# Side-chain replacements in a minibinder against a cellobiose-specific EIIA component

The target is the PTS system, cellobiose-specific EIIA component.

Target sequence: MAEEQTKEVEASLETIMGLIVNGGNAKSSAFEAIKAAKEGDFETADAKLKEADNFLTEAHNSQTSMLTAEAQGEHTHVSLLLVHSQDHIMNAITFRDLAGEVVDVYRRLAADEAK

Starting binder sequence: MSEEDRQFLEWLETPEGRIAVRNAGEVLGFLREEGASDEELEEVARALVRYIRRRFRAALARQ

Modelled complex:
């Protein structure tokens, strides 16, 4: 009983850490997109925004699996960590959206200079 | 100051608004470290404010 609960907590923590890693990877890719756009490399900027979106999709799928397990009462020991991981992912989503806006600014500035 | 501007400033103190402002600051700080000019930073700052206001108006419409 106690050993089984410990293994459940450890597995939940591993999943939560994966959510945090995917969120961090999404933000890292979004920063790379901003840098590429500033340098005028819009092919790389768009590819990095897509890469960020892929990490966020993986995080969403993990959240869905954990919410299903939570509805079954399996997550009592890690509920606060789950809340923090959700805030981390929402932060990464917002950052990715802002990065898209920045890429668009540099794209417009580059287009204006070509005129 | 307009009523919408007052509501916007209040919304910026909500969790959603604080996250958006923090992320905007991170973007501007990163660009400064990468050598962005004052003109580039101004253009980016204006675009980020417009995005944040769009998020505020979307949040307001859901009420």
């Amino acid at each position: 009983m106690a050993e089984e609960q410990t293994k459940e907590v450890e597995a939940s923590l591993e999943t939560i850490m994966g959510l945090i890693v995917n969120g961090g990877n999404a933000k890292s890719s979004a920063f790379e997109a901003i840098k590429a756009a500033k340098e005028g490399d819009f092919e790389t900027a768009d590819a990095k925004l897509k890469e960020a979106d892929n990490f966020l999709t993986e995080a969403h799928n993990s959240q869905t699996s954990m919410l299903t397990a939570e509805a079954q009462g399996e997550h009592t020991h890690v509920s606060l960590l789950l809340v923090h991981s959700q805030d981390h992912i929402m932060n990464a989503i917002t950052f990715r959206d802002l990065a898209g806006e920045v890429v668009d600014v540099y794209r417009r500035l580059a287009a204006d200079e070509a005129k | 100051m307009s009523e919408e501007d007052r509501q916007f400033l209040e919304w910026l103190e909500t969790p959603e608004g604080r996250i958006a402002v923090r992320n905007a600051g991170e973007v501007l700080g990163f660009l400064r470290e990468e050598g962005a000019s004052d003109e580039e930073l101004e253009e980016v700052a204006r675009a980020l404010v417009r995005y944040i206001r769009r998020r505020f108006r979307a949040a307001l419409a859901r009420q």

All structures and binding outcomes described here come from computation, not experiment.

## The loop and its flanking helices

Trial 1 makes G35E+V44S in the starting design, the initial template. Carrying both, the binder is predicted to be impaired in binding. Binder Val44 rests against target Val102, Val105 and Tyr106, whereas Ser44 only grazes the valines. Binder position 35 brushes target Lys38 before and after. Lost nonpolar contact is a plausible cause, though neither replacement is isolated.

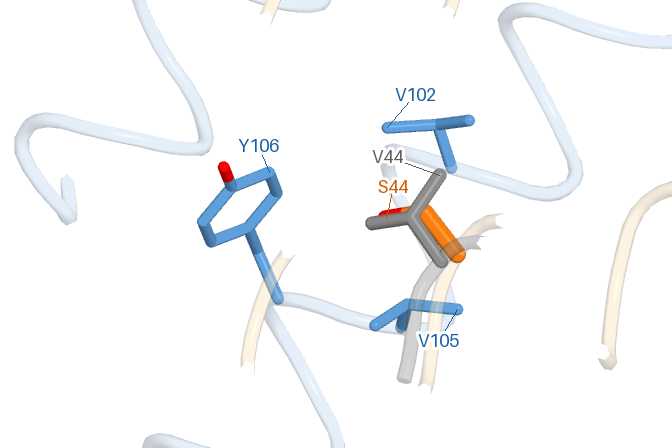
V44S, with the old side chain in gray, the new one in orange, and target Val102, Val105 and Tyr106 in blue. In every panel, a dashed line is a polar contact in that particular model; a bond that most other predictions lack is treated as absent in the text.

In trial 2, the E34Q+E40M variant is modelled as a far worse binder than the template. In the template, binder Glu34 forms a salt bridge with target Lys35 and touches Lys38, while binder Glu40 lies against target Tyr106. The variant cannot be placed reliably, so its contacts are unknown.

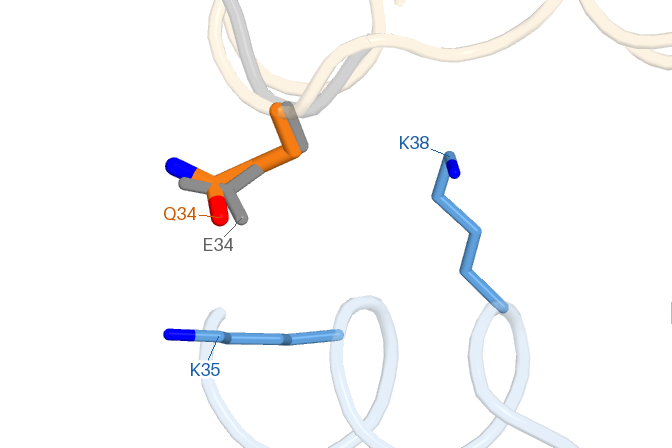
E34Q, overlaid on the template's pose, with target Lys35 and Lys38.

Adding E34Q alone, in trial 3, should leave binding about the same, and the template stands. Binder Gln34 loses the salt bridge and contact with target Lys35 but stays against Lys38. That charge pair appears dispensable, which points to E40M, alone or in combination, as the problem in trial 2.

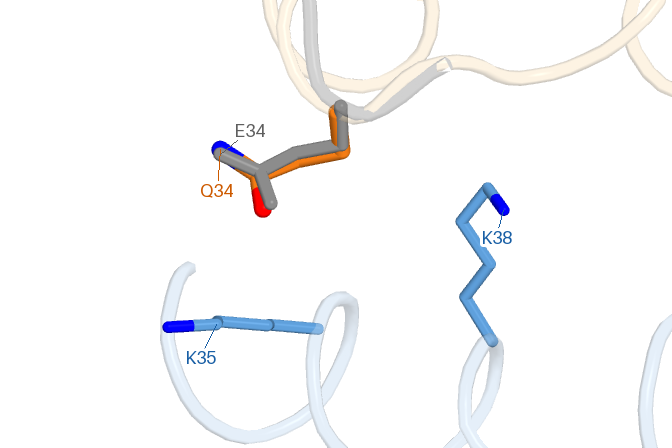
E34Q beside target Lys35 and Lys38.

## The central faces of helices 2 and 3

In the L48R variant of trial 4, predicted recognition of the target is far poorer. Binder Leu48, on helix 3, meets target Leu98, and with arginine no dependable complex emerges. A long, charged side chain probably fits badly on this nonpolar patch, where it would have to shed water.

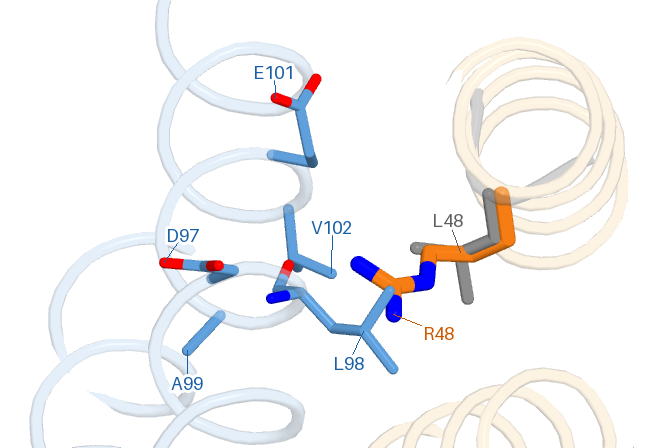
L48R, overlaid on the template's pose, with target Asp97, Leu98, Glu101 and Val102.

Carrying F30V in trial 5, the binder is predicted to be severely impaired relative to the template. Binder Phe30, on helix 2, spans target Phe31, Ile34 and Lys35. The variant's position is uncertain, but valine presumably lacks the reach and flat surface that let a ring cover this patch.

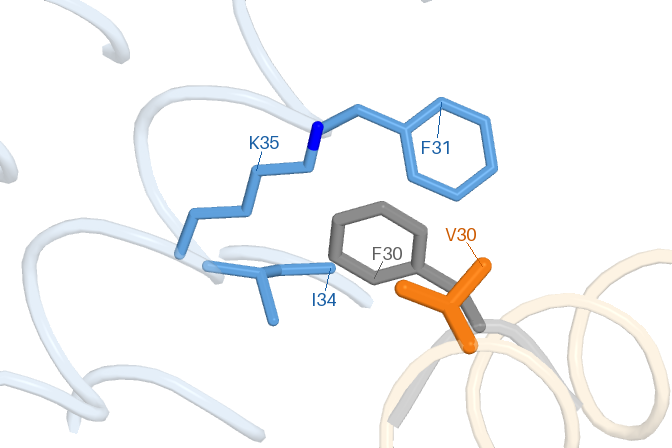
F30V facing target Phe31, Ile34 and Lys35.

In trial 6, the N23L variant is computed to be a better binder and becomes the template. Binder Asn23, on helix 2, hydrogen-bonds to target Asn91, including its backbone, and touches Phe95. Leucine gives up those bonds and nestles against target Asn91, Thr94 and Phe95, suggesting that nonpolar coverage is worth more here. Among other shifts, binder Ile19 moves from target Thr94 to Asn91, and binder Glu40 gains a hydrogen bond to target Tyr106.

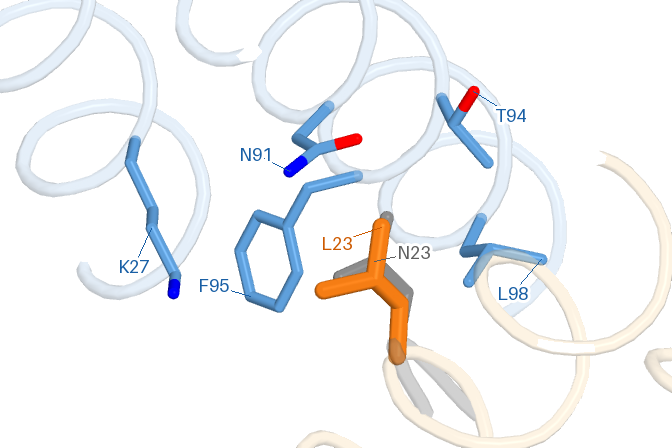
N23L among target Asn91, Thr94, Phe95 and Leu98.

Adding L23A to the new template, in trial 7, should make binding much weaker. Alanine keeps only target Phe95 of leucine's partners, and the hydrogen bond from binder Glu40 to target Tyr106 disappears. Nonpolar character alone seems insufficient without the bulk to reach target Asn91 and Thr94.

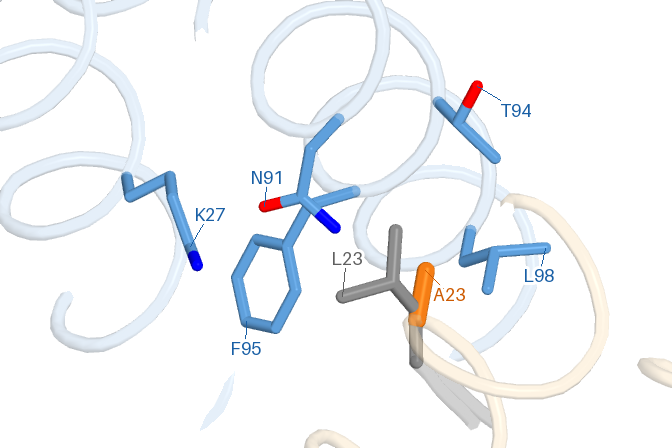
L23A among target Asn91, Thr94, Phe95 and Leu98.

## Around the C-terminal end of helix 2

In the G35W variant of trial 8, modelled recognition is far poorer. Binder Gly35 sits in the loop between helices 2 and 3, just skimming target Lys38, and the variant has no trustworthy placement. Tryptophan may crowd the target or strain a turn suited to glycine, but the contacts do not settle this.

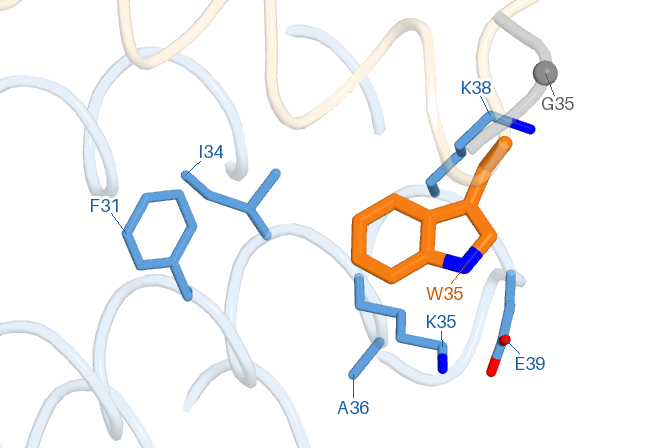
G35W, overlaid on the template's pose, with target Ile34, Lys35, Lys38 and Glu39.

Carrying L31Y+E40D in trial 9, the binder is expected to be greatly impaired in binding. In the template, binder Leu31 bridges target Ile34 and Tyr106, and binder Glu40 hydrogen-bonds to that tyrosine. The variant's contacts cannot be assigned. The new ring may be too bulky or aspartate too short, and the trial cannot separate these effects.

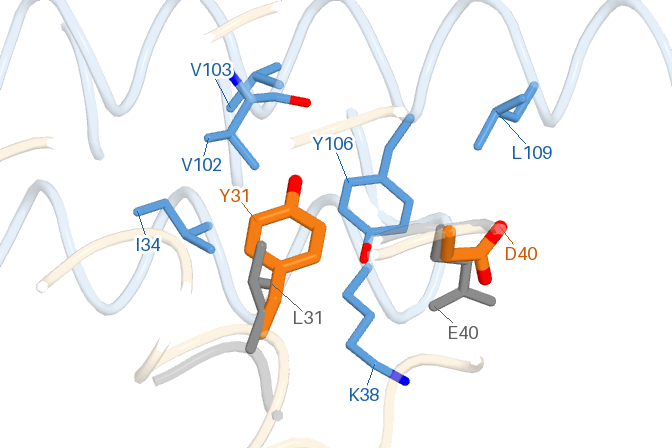
L31Y+E40D, overlaid on the template's pose, with target Ile34, Lys38, Val102 and Tyr106.

In trial 10, the F30V variant, now made in the Leu23 template, is predicted to be a worse binder. Valine retains target Phe31 but loses Ile34 and Lys35, and a backbone hydrogen bond between binder Glu34 and target Lys38 also goes. Together with trial 5, this suggests that the site needs a broad side chain.

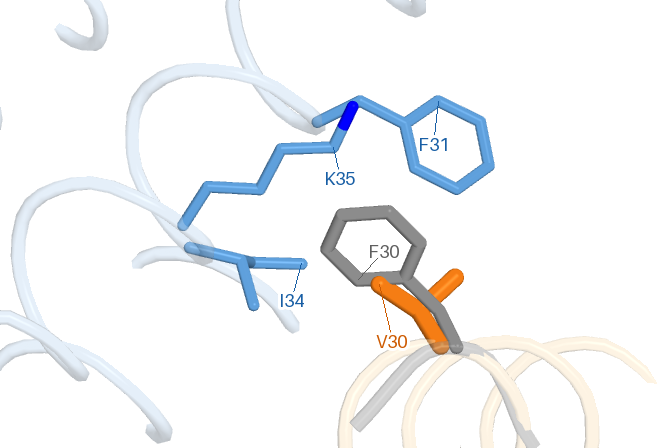
F30V facing target Phe31, Ile34 and Lys35.

## The polar rim

Adding I19R, in trial 11, should make binding tighter, and the replacement joins N23L in the template. Binder Ile19, early in helix 2, contacts only target Asn91. Arginine lies along target Met90, Asn91 and Thr94, hydrogen-bonds to Asn91 and forms a salt bridge with Asp87. Binder Arg22 also gains a hydrogen bond to target Asn91. Arginine likely suits this site because its long stem covers surface while its charged tip reaches the acid.

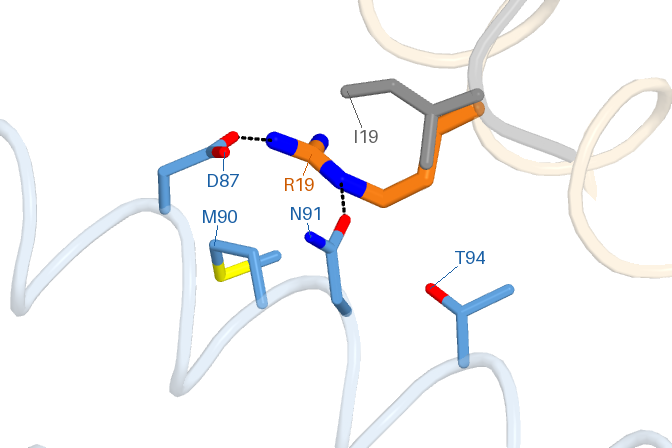
I19R alongside target Asp87, Met90, Asn91 and Thr94.

In the Y51H variant of trial 12, computed recognition is poorer. Binder Tyr51, on helix 3, covers target Asp97, Leu98 and Glu101 and hydrogen-bonds to Asp97. The shorter histidine keeps target Leu98 and hydrogen-bonds to Glu101, but no longer reaches Asp97. A new salt bridge from binder Arg55 to target Asp97 apparently does not compensate.

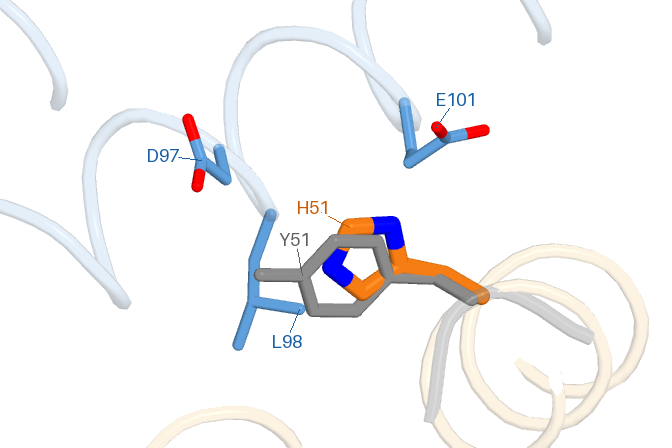
Y51H opposite target Asp97, Leu98 and Glu101.

## The nonpolar core and its borders

Carrying Q7R+V27I in trial 13, the binder is predicted to be improved in binding, and both replacements enter the template. Binder Ile27, on helix 2, keeps valine's contacts with target Ile34, Phe95 and Leu98 and adds Val102. Binder Val44 trades target Val105 for Tyr106. Binder position 7, on helix 1, has no lasting target contact in either form. Fuller packing by isoleucine's extra carbon is plausible, but the gain can be assigned only to the pair.

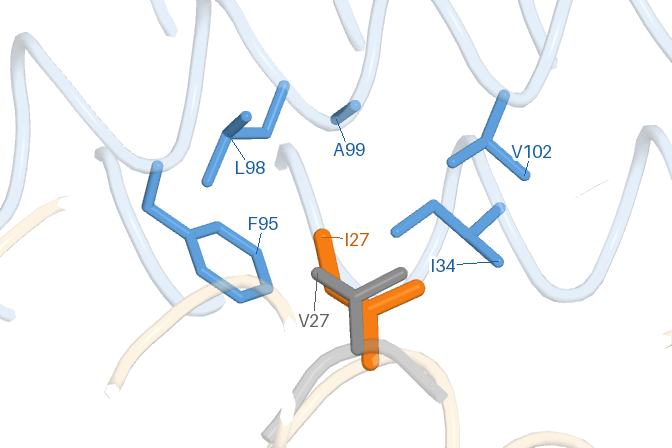
V27I amid target Ile34, Phe95, Leu98 and Val102.

In trial 14, the V44Y+A47L variant is modelled as a far worse binder than the template. Binder Val44 sits against target Val102 and Tyr106, while binder Ala47 scarcely reaches target Val105. No reliable arrangement is found for the variant. Enlarging both helix 3 residues may overfill the interface, though either could be responsible.

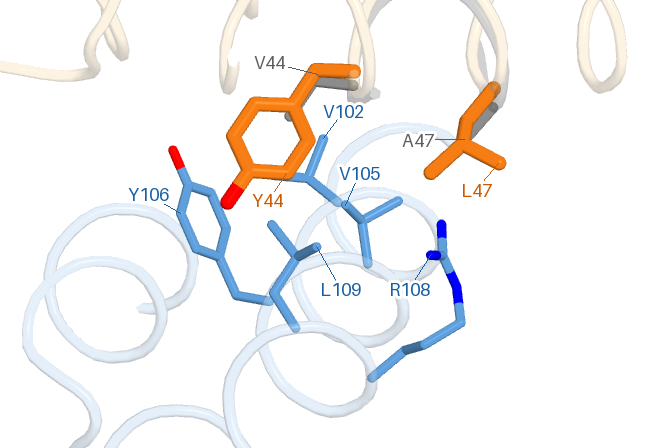
V44Y+A47L, overlaid on the template's pose, with target Val102, Val105, Tyr106 and Leu109.

Adding R19I+R46E, in trial 15, should make binding weaker. Isoleucine merely touches target Asn91, forfeiting the hydrogen bond to it, the Asp87 salt bridge and contact with Met90 and Thr94. Binder Arg22 loses its hydrogen bond too. Binder position 46 makes no persistent target contact either way. The result mirrors trial 11, although the charge reversal may contribute.

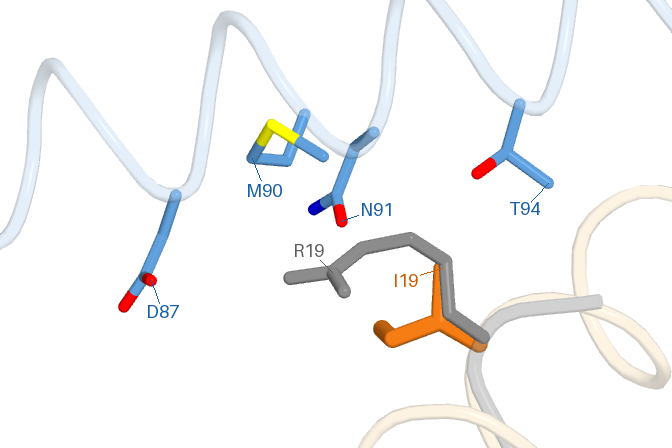
R19I alongside target Asp87, Met90, Asn91 and Thr94.

In the A20H variant of trial 16, predicted recognition is far poorer. Binder Ala20, on helix 2, lightly touches target Thr94 and Leu98, whereas histidine rests against Thr94. These contacts do not explain so large a loss, though the ring may hinder close approach of the helices.

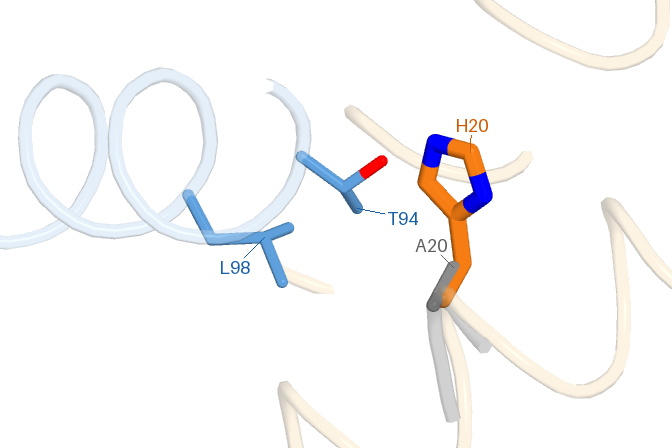
A20H near target Thr94 and Leu98.

## The interface as a whole

The best design is the template from trial 13, carrying Q7R+I19R+N23L+V27I. It is predicted to bind far better than the starting design, with a confidently modelled interface.

Final binder sequence: MSEEDRRFLEWLETPEGRRAVRLAGEILGFLREEGASDEELEEVARALVRYIRRRFRAALARQ

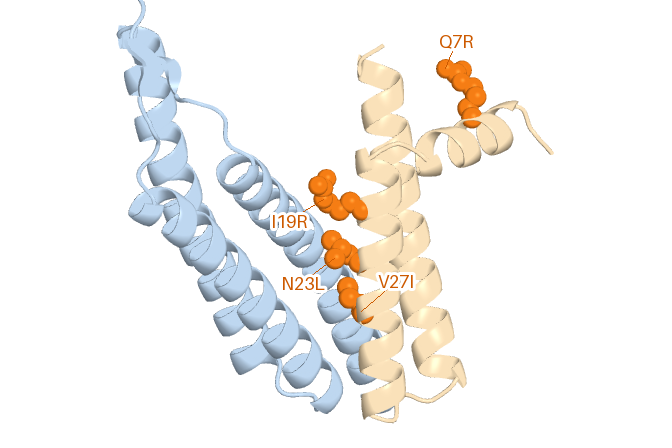
The whole final complex, with the target in pale blue, the binder in pale orange and the side chains of Q7R+I19R+N23L+V27I as orange spheres.

The predictions favor a closely fitted nonpolar core. On binder helix 2, this means leucine at 23 against target Phe95, a broad ring at 30 over target Phe31 and Ile34, and aliphatic residues such as binder Ile27 and Leu31. On helix 3, binder Val44 and Leu48 cover target Leu98, Val102 and Tyr106. Evidence for binder positions 27, 31 and 44 comes only from paired replacements.

At the rim, the predictions favor side chains long enough to reach polar partners: binder Arg19 for target Asp87, binder Tyr51 for target Asp97 and, less certainly, binder Glu40 for target Tyr106. The charge at binder position 34 appears optional. The predictions argue against shrinking binder residues 23, 30 or 51, burying arginine at 48, or placing bulky rings at 20 or 35.